# Reading an antibody interface with a YmaF family protein

A phenylalanine on a loop of the target, a YmaF family protein from Eubacteriales, meets side chains from both the heavy chain (HC) and the light chain (LC) of the starting antibody Fv.

Target sequence: MVNHYHFYKFNSLTGEKHSHRLTGYTEYMFGIGLFHFHVYFGTTSFNGHYHIYSGITGLPIKTAHGHKHKIAGRLNMANSHCHYYENYTHENIECTGGKILKRVLS

Starting design: VH: QVQLVQSGAEVKKPGSSVKVSCKASGGNFRYWLIHWVRQAPGQGLEWMGIIIPINGEAYYNQRFKGRVTITADESTSTAYMELSSLRSEDTAVYYCARLPQIIGGKVEGDVWGQGTLVTVSS VL: DIVMTQTPLSLSVTPGQPASISCRSSQSLLDDTGKNQVHWYLQKPGQSPQLLIYEASNRASGVPDRFSGSGSGTDFTLKISRVEAEDVGVYYCMQTESEQITFGQGTKLEIK

Co-folded model of the target and the binder:
Amino acid sequence: MVNHYHFYKFNSLTGEKHSHRLTGYTEYMFGIGLFHFHVYFGTTSFNGHYHIYSGITGLPIKTAHGHKHKIAGRLNMANSHCHYYENYTHENIECTGGKILKRVLS
Amino acid sequence: QVQLVQSGAEVKKPGSSVKVSCKASGGNFRYWLIHWVRQAPGQGLEWMGIIIPINGEAYYNQRFKGRVTITADESTSTAYMELSSLRSEDTAVYYCARLPQIIGGKVEGDVWGQGTLVTVSS
Amino acid sequence: DIVMTQTPLSLSVTPGQPASISCRSSQSLLDDTGKNQVHWYLQKPGQSPQLLIYEASNRASGVPDRFSGSGSGTDFTLKISRVEAEDVGVYYCMQTESEQITFGQGTKLEIK
């Protein structure tokens, strides 16, 4: 499996009558083949406040065009509360050279 | 320097259990994928399973699933493989290994333990 | 399980001559990213296995360029362009396309 990363974009589970958007890219893979995971971290969207988060993904889940990973955890405490999140990354994004990118765009 | 150091050789009776340890040094153990591979005398390599220390999940060769337990202890940077209900055909050298993997954008090479001979005899 | 079949099982080579080892899988080893999940190991006498080639064609760090890997899908080859005395041992192919990791039966390389 080529070294790669994943895009993610989803809302935290609703708590305290609101939620936050988690958007970002994971780090490159840790592992090889079917036995790998990704580290991720970031800050949520602003909704009167924001949360910092970090975690590791689950193992690959095959899809029609690649694979995705489960992302689940708890946002760090902010504004006297925290939120839980549980969702999936988008499919893998491989690091490709300019030649491959040119081919896709043409 | 990255290393995997295994526990010493063992002689066991049929029907008993063995637990082999595999201590890592020189890297961040929690990100390693630790495989267990055995080799019976004069035979080829046989994959037994893998542990992912960061989440504690283990995956097994189905031939051993009922008899093998693989665990990891992050606080001591040590992986363990326990094989139960031993039979004479379980006599083998047992290896732990970090097979080649990517860690934080870099390809890391393989690291093998020295092997642990387990002899099962009546 | 994916069966990995190596040929030949034994190989005797004059120093300086090429050697070639075949590995065939019962199923395609091509993963969802276009990489063949097959790897080549050498076990020298009395030693732990060591990686030579990963993902069909990539040389591991410190492996001489006389070693090369090729192939796709189900048919893979390890080549040694000029065999040296230090190349003696048993060569294994290994697949990681399945969660049930399997090895080939091994190819013993000897110097004649």

That phenylalanine is target F35, and it lies against HC L33, I50 and Y59 and LC I101. Nearby, CDR-H3 runs along target M29 to G31, while CDR-L1 and CDR-L2 meet the target's N-terminus. Numbering is sequential along each chain, and each variant is compared with the incumbent, the best design so far.

All structures and effects on binding are a prediction model's plausible guesses, not measurements.

## 1. LC A56→G

The mutation LC A56→G is classed as neutral for predicted affinity. Neither alanine nor glycine keeps a stable contact with the target from this CDR-L2 position, so the methyl group seems dispensable, despite small shifts in packing elsewhere.

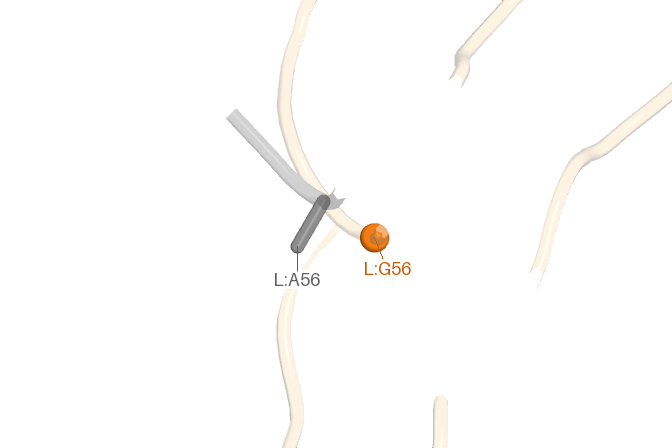
LC A56→G is shown with the old side chain gray and the new orange; target residues, blue in close-ups, are too distant to appear here. Throughout, dashed lines are the polar contacts of just the one model drawn; the discussion ignores those that don't recur across predictions.

## 2. LC D31→W

With LC D31→W, modelled binding appears unaffected. The CDR-L1 aspartate only grazes target M1, whereas tryptophan reaches target G33, L34, P60, K62 and H67. Other binder residues lose packing against target V2, G31 and F35, which may cancel the benefit of the larger ring.

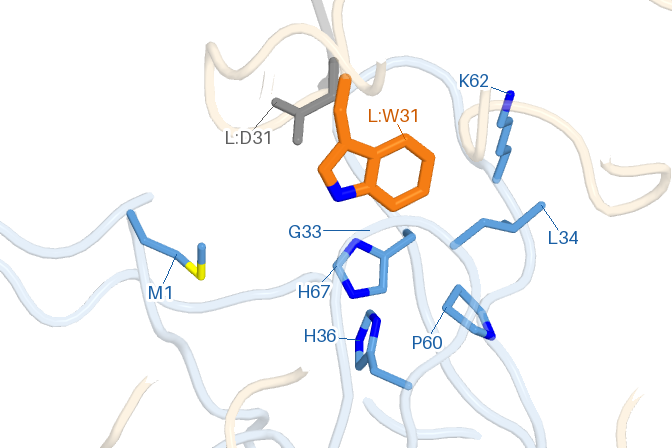
LC D31→W is shown with target M1, G33, L34, P60, K62 and H67.

## 3. LC T33→D

The binder is altered by LC T33→D, and its predicted grip stays about as it was. In CDR-L1, threonine hydrogen-bonds to the backbone of target V2 and rests against V2 and E94. Aspartate still touches V2 but bonds to target N92 instead, placing its negative charge near that of E94. The gains and costs plausibly balance.

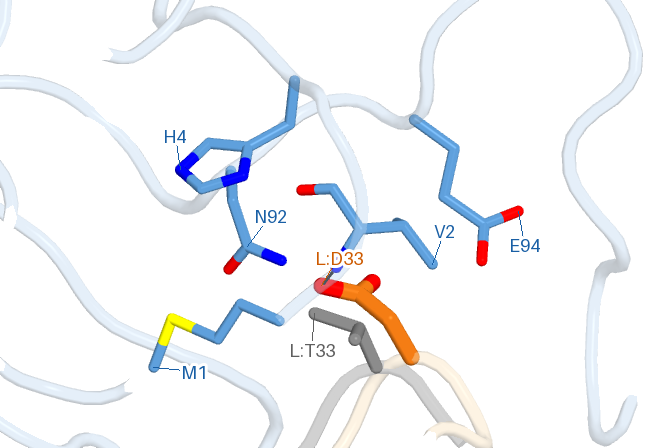
LC T33→D is shown with target V2, N92 and E94.

## 4. LC T33→N

The mutation LC T33→N is classed as reducing predicted affinity. The variant cannot be placed reliably on the target, so the fate of threonine's bond to target V2 is unknown. Since the similarly sized aspartate is tolerated, size alone is an unlikely cause.

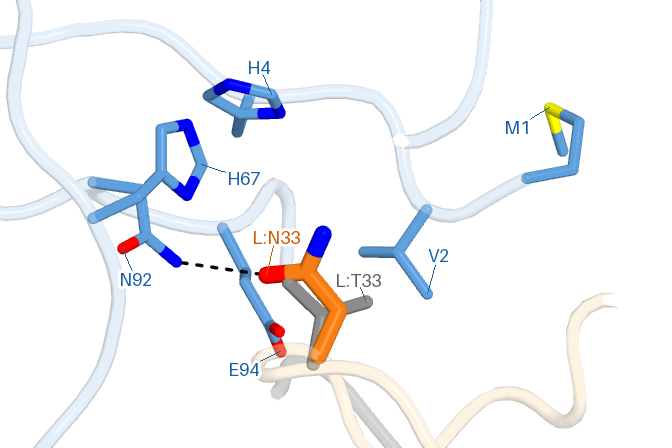
LC T33→N is shown with target V2, H67, N92 and E94.

## 5. LC D31→I

With LC D31→I, computed binding appears diminished. Aspartate has only a glancing contact with target M1, and the isoleucine variant yields no trustworthy bound arrangement to compare. Tryptophan fits here, so branching close to the backbone is a likelier problem than bulk, though that is conjecture.

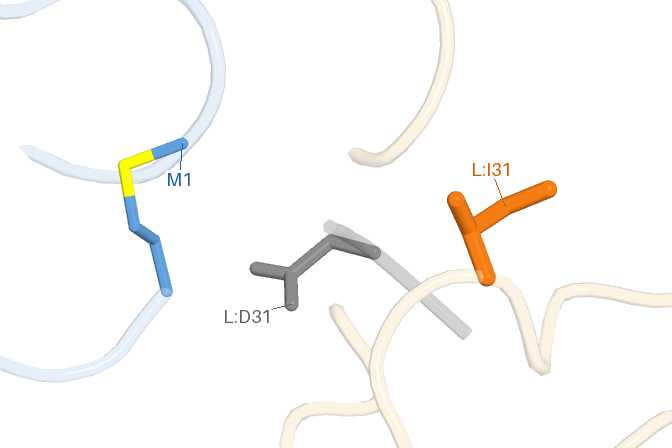
LC D31→I is overlaid on the earlier design's pose, beside target M1.

## 6. LC E55→Y

Introducing LC E55→Y leaves the expected grip much the same. Like glutamate, tyrosine at this CDR-L2 position hydrogen-bonds to the backbone of target M1, though its packing moves from M1 to target I32. LC E99 also picks up target L34. The negative charge at LC position 55 seems inessential.

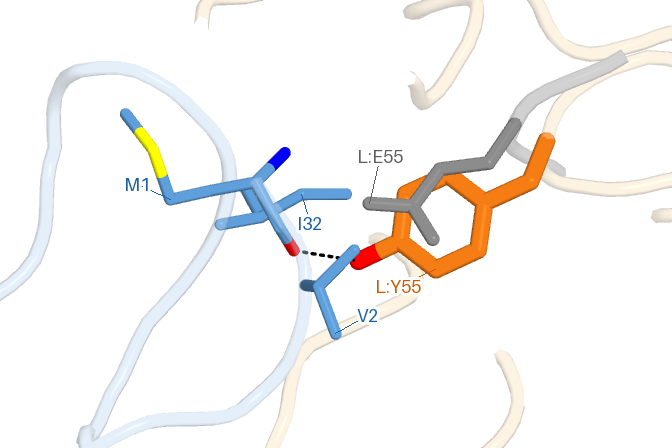
LC E55→Y is shown with target M1, V2 and I32.

## 7. LC K35→T

The mutation LC K35→T is classed as enhancing predicted affinity. The CDR-L1 lysine lies against target M1 and V2, while threonine touches only M1. Elsewhere, LC D32 gains packing with target H67 and LC E99 with target L34, as LC E55 loses its packing with M1.

A short, neutral side chain may sit more comfortably than a long, positive one beside the target's N-terminus, letting neighbouring residues settle. This variant becomes the incumbent.

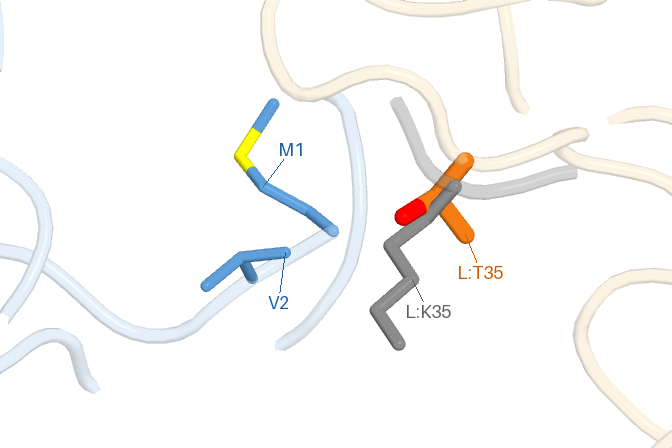
LC K35→T is shown with target M1 and V2.

## 8. LC D31→I

With LC D31→I made in the new incumbent, modelled binding appears greatly diminished. Aspartate now rests against target M1, so there may be more to lose. The variant again has no dependable placement, leaving the cause unresolved, but isoleucine is disfavoured in both backgrounds.

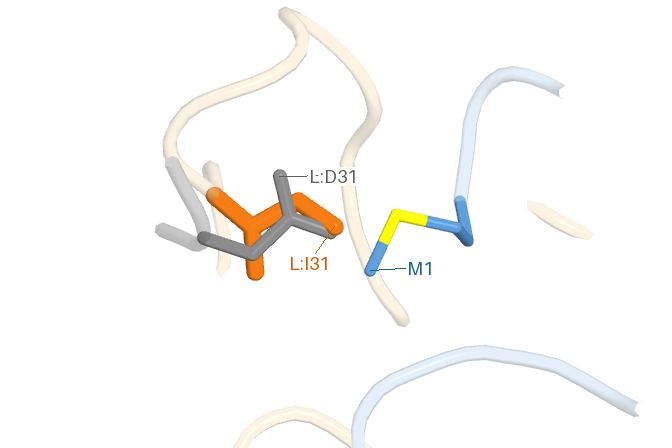
LC D31→I is shown beside target M1.

## 9. LC E55→R

The binder is altered by LC E55→R, and its predicted grip loosens. Arginine keeps the hydrogen bond to the backbone of target M1, and LC D31 gains one too, but the packing that glutamate now makes with target I32 disappears. The tolerated tyrosine touches I32 and is uncharged, so either the lost packing or a positive charge near the N-terminus could be responsible.

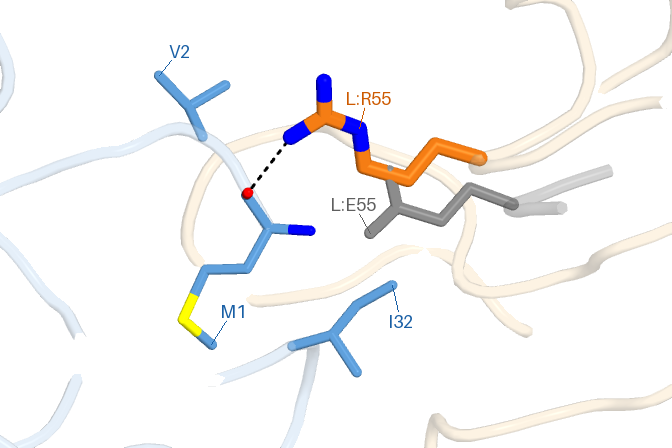
LC E55→R is shown with target M1, V2 and I32.

## 10. HC N55→S

The mutation HC N55→S is predicted to be affinity-neutral. Both asparagine and serine lean from CDR-H2 onto I56, in a strand of the target. Either small polar side chain seems able to supply this contact.

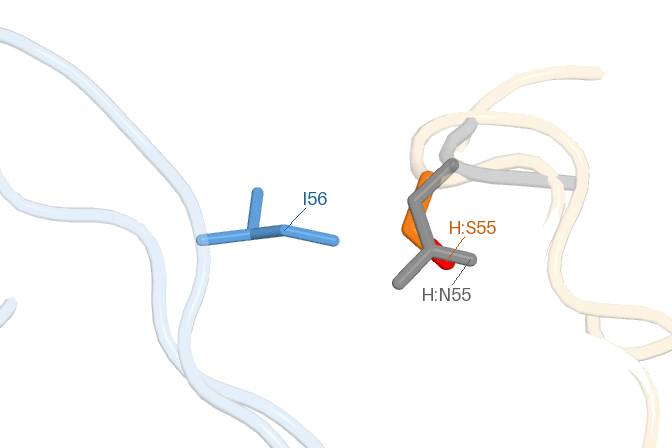
HC N55→S is shown beside target I56.

## 11. HC G105→P

In the presence of HC G105→P, computed binding appears unchanged. Glycine and proline alike only brush target N3. Proline restricts the backbone and removes its amide hydrogen, which CDR-H3 apparently tolerates in this background without profiting.

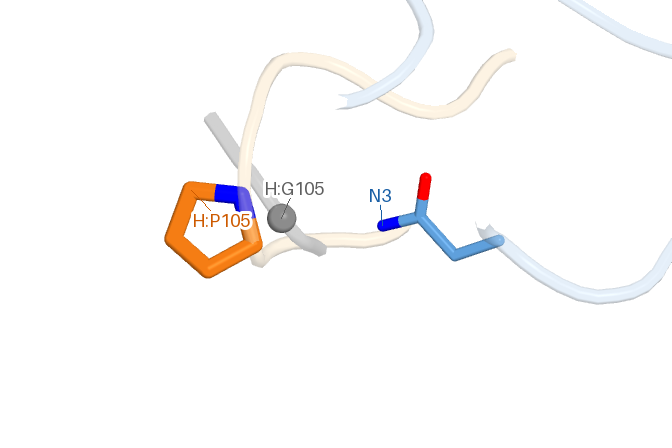
HC G105→P is shown beside target N3.

## 12. HC I102→Y

Introducing HC I102→Y tightens the predicted grip. The CDR-H3 isoleucine contacts target N3 and M29; tyrosine contacts M29 and I32, preserving the main-chain hydrogen bond with target G31. HC G104 and G105 now form main-chain bonds with target M29, and LC T35 bonds to the backbone of target V2.

The broad ring may suit these nonpolar neighbours and help align CDR-H3 for backbone pairing with the target loop. The variant becomes the incumbent, retaining LC T35.

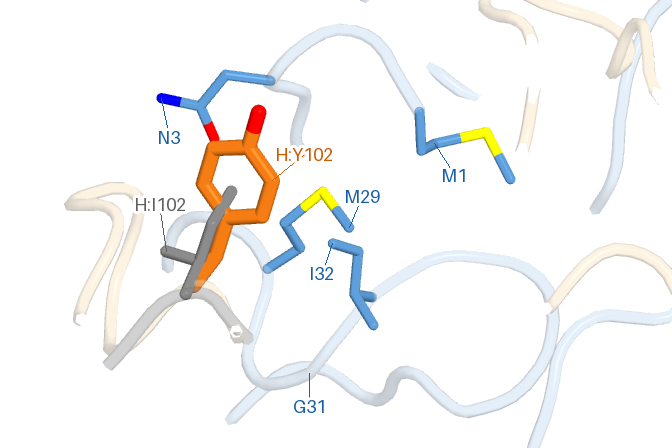
HC I102→Y is shown with target N3, M29, G31 and I32.

## 13. LC E97→Y

The mutation LC E97→Y is classed as neutral for computed affinity. The CDR-L3 glutamate forms a salt bridge with target K62, whereas tyrosine merely skims K62 and L34. LC D31 also loses its packing with target M1, and LC T33 its bond to target V2. The salt bridge seems to add little, perhaps because pairing charges costs them favourable interactions with water.

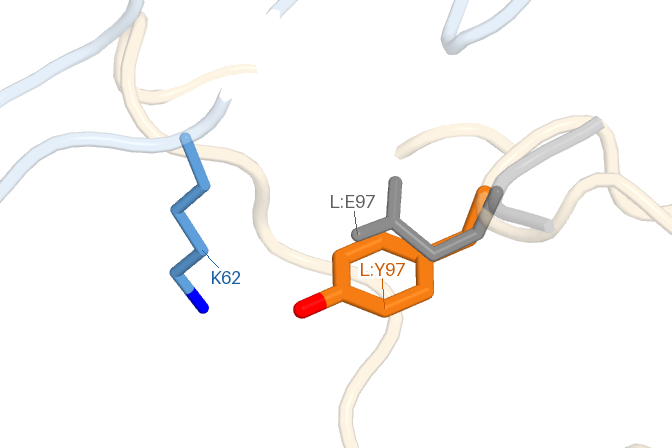
HC-partnered light chain mutation LC E97→Y is shown beside target K62.

## 14. LC S98→T

With LC S98→T, predicted binding appears unaffected. Serine and threonine both sit at the fringe of target L34 and F35, so the added methyl group in CDR-L3 probably finds little surface to bury.

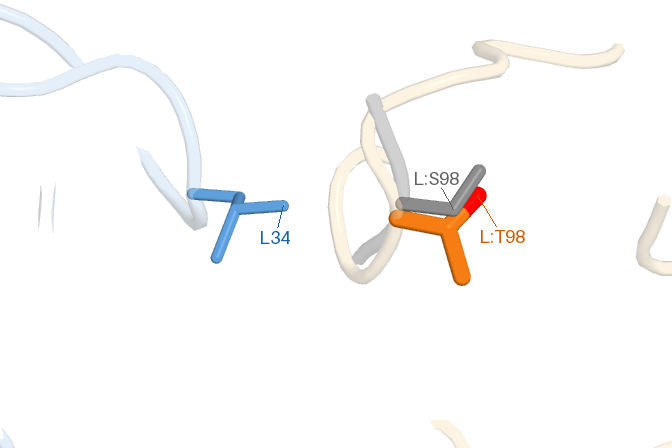
LC S98→T is shown beside target L34.

## 15. HC G105→S

The binder is altered by HC G105→S, and its modelled grip tightens. Glycine's backbone bonds to target N3 and M29, while serine only lightly touches target N3 and Y28. HC G104 takes up a backbone bond to N3, but LC T35 loses its bond to target V2, and LC Q37 and E55 lose packing with target G33 and I32, respectively.

These contacts do not explain the gain. Serine might steady CDR-H3, although the more rigid proline is neutral in an earlier background. The variant becomes the incumbent.

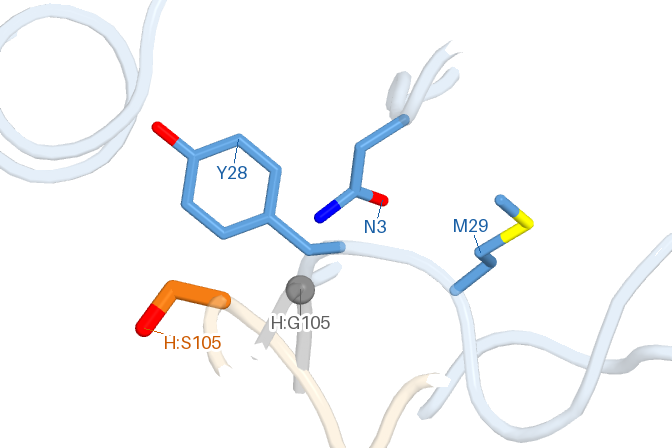
HC G105→S is shown with target N3, Y28 and M29.

## 16. HC K106→E

The mutation HC K106→E is expected to be affinity-neutral. The CDR-H3 lysine has no lasting target contact, and glutamate scarcely reaches target K102. The opposite charges probably meet too loosely to matter, and LC E55 regains target I32 without evident benefit.

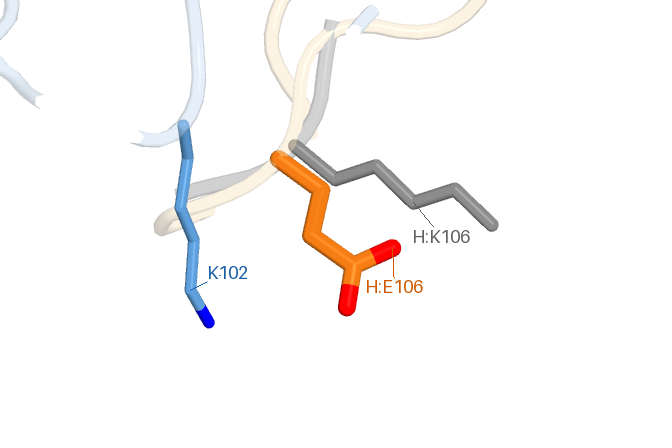
HC K106→E is shown beside target K102.

## The final design and what the target asks of a binder

The best design overall is variant 15, carrying LC K35→T / HC I102→Y / HC G105→S. Its predicted binding ranks far above that of the start, and its interface is modelled with moderate confidence.

Final design: VH: QVQLVQSGAEVKKPGSSVKVSCKASGGNFRYWLIHWVRQAPGQGLEWMGIIIPINGEAYYNQRFKGRVTITADESTSTAYMELSSLRSEDTAVYYCARLPQYIGSKVEGDVWGQGTLVTVSS VL: DIVMTQTPLSLSVTPGQPASISCRSSQSLLDDTGTNQVHWYLQKPGQSPQLLIYEASNRASGVPDRFSGSGSGTDFTLKISRVEAEDVGVYYCMQTESEQITFGQGTKLEIK

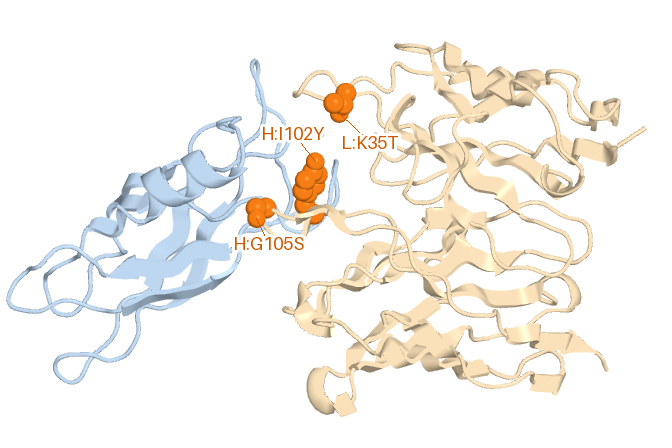
The whole final complex is shown with the target pale blue, the binder pale orange and the side chains that differ from the start as orange spheres.

The predictions favour a nonpolar and aromatic surface over the target's phenylalanines. HC L33, W47, I50 and Y59, with LC I101 and E99, surround target F35. HC I52 and I54 cover target F37, and HC Y31 and I103 cover target F30. None of these positions is varied, so their importance is inferred from the modelled structure alone.

In CDR-H3, the favoured residues are tyrosine at HC 102, against target M29 and I32, and serine at HC 105, with the backbones of HC Y102 and G104 paired to target G31 and M29. Near the target's N-terminus, the predictions favour small, neutral threonine at LC 35 and hydrogen-bonding side chains at LC 33 and 55, while LC D32 bonds to target H67.

The substitutions to avoid are isoleucine at LC 31, asparagine at LC 33, and the positive side chains lysine at LC 35 and arginine at LC 55. Extra bulk or altered charge at the margins, as tried at LC 97, LC 98 and HC 106, brings no predicted gain.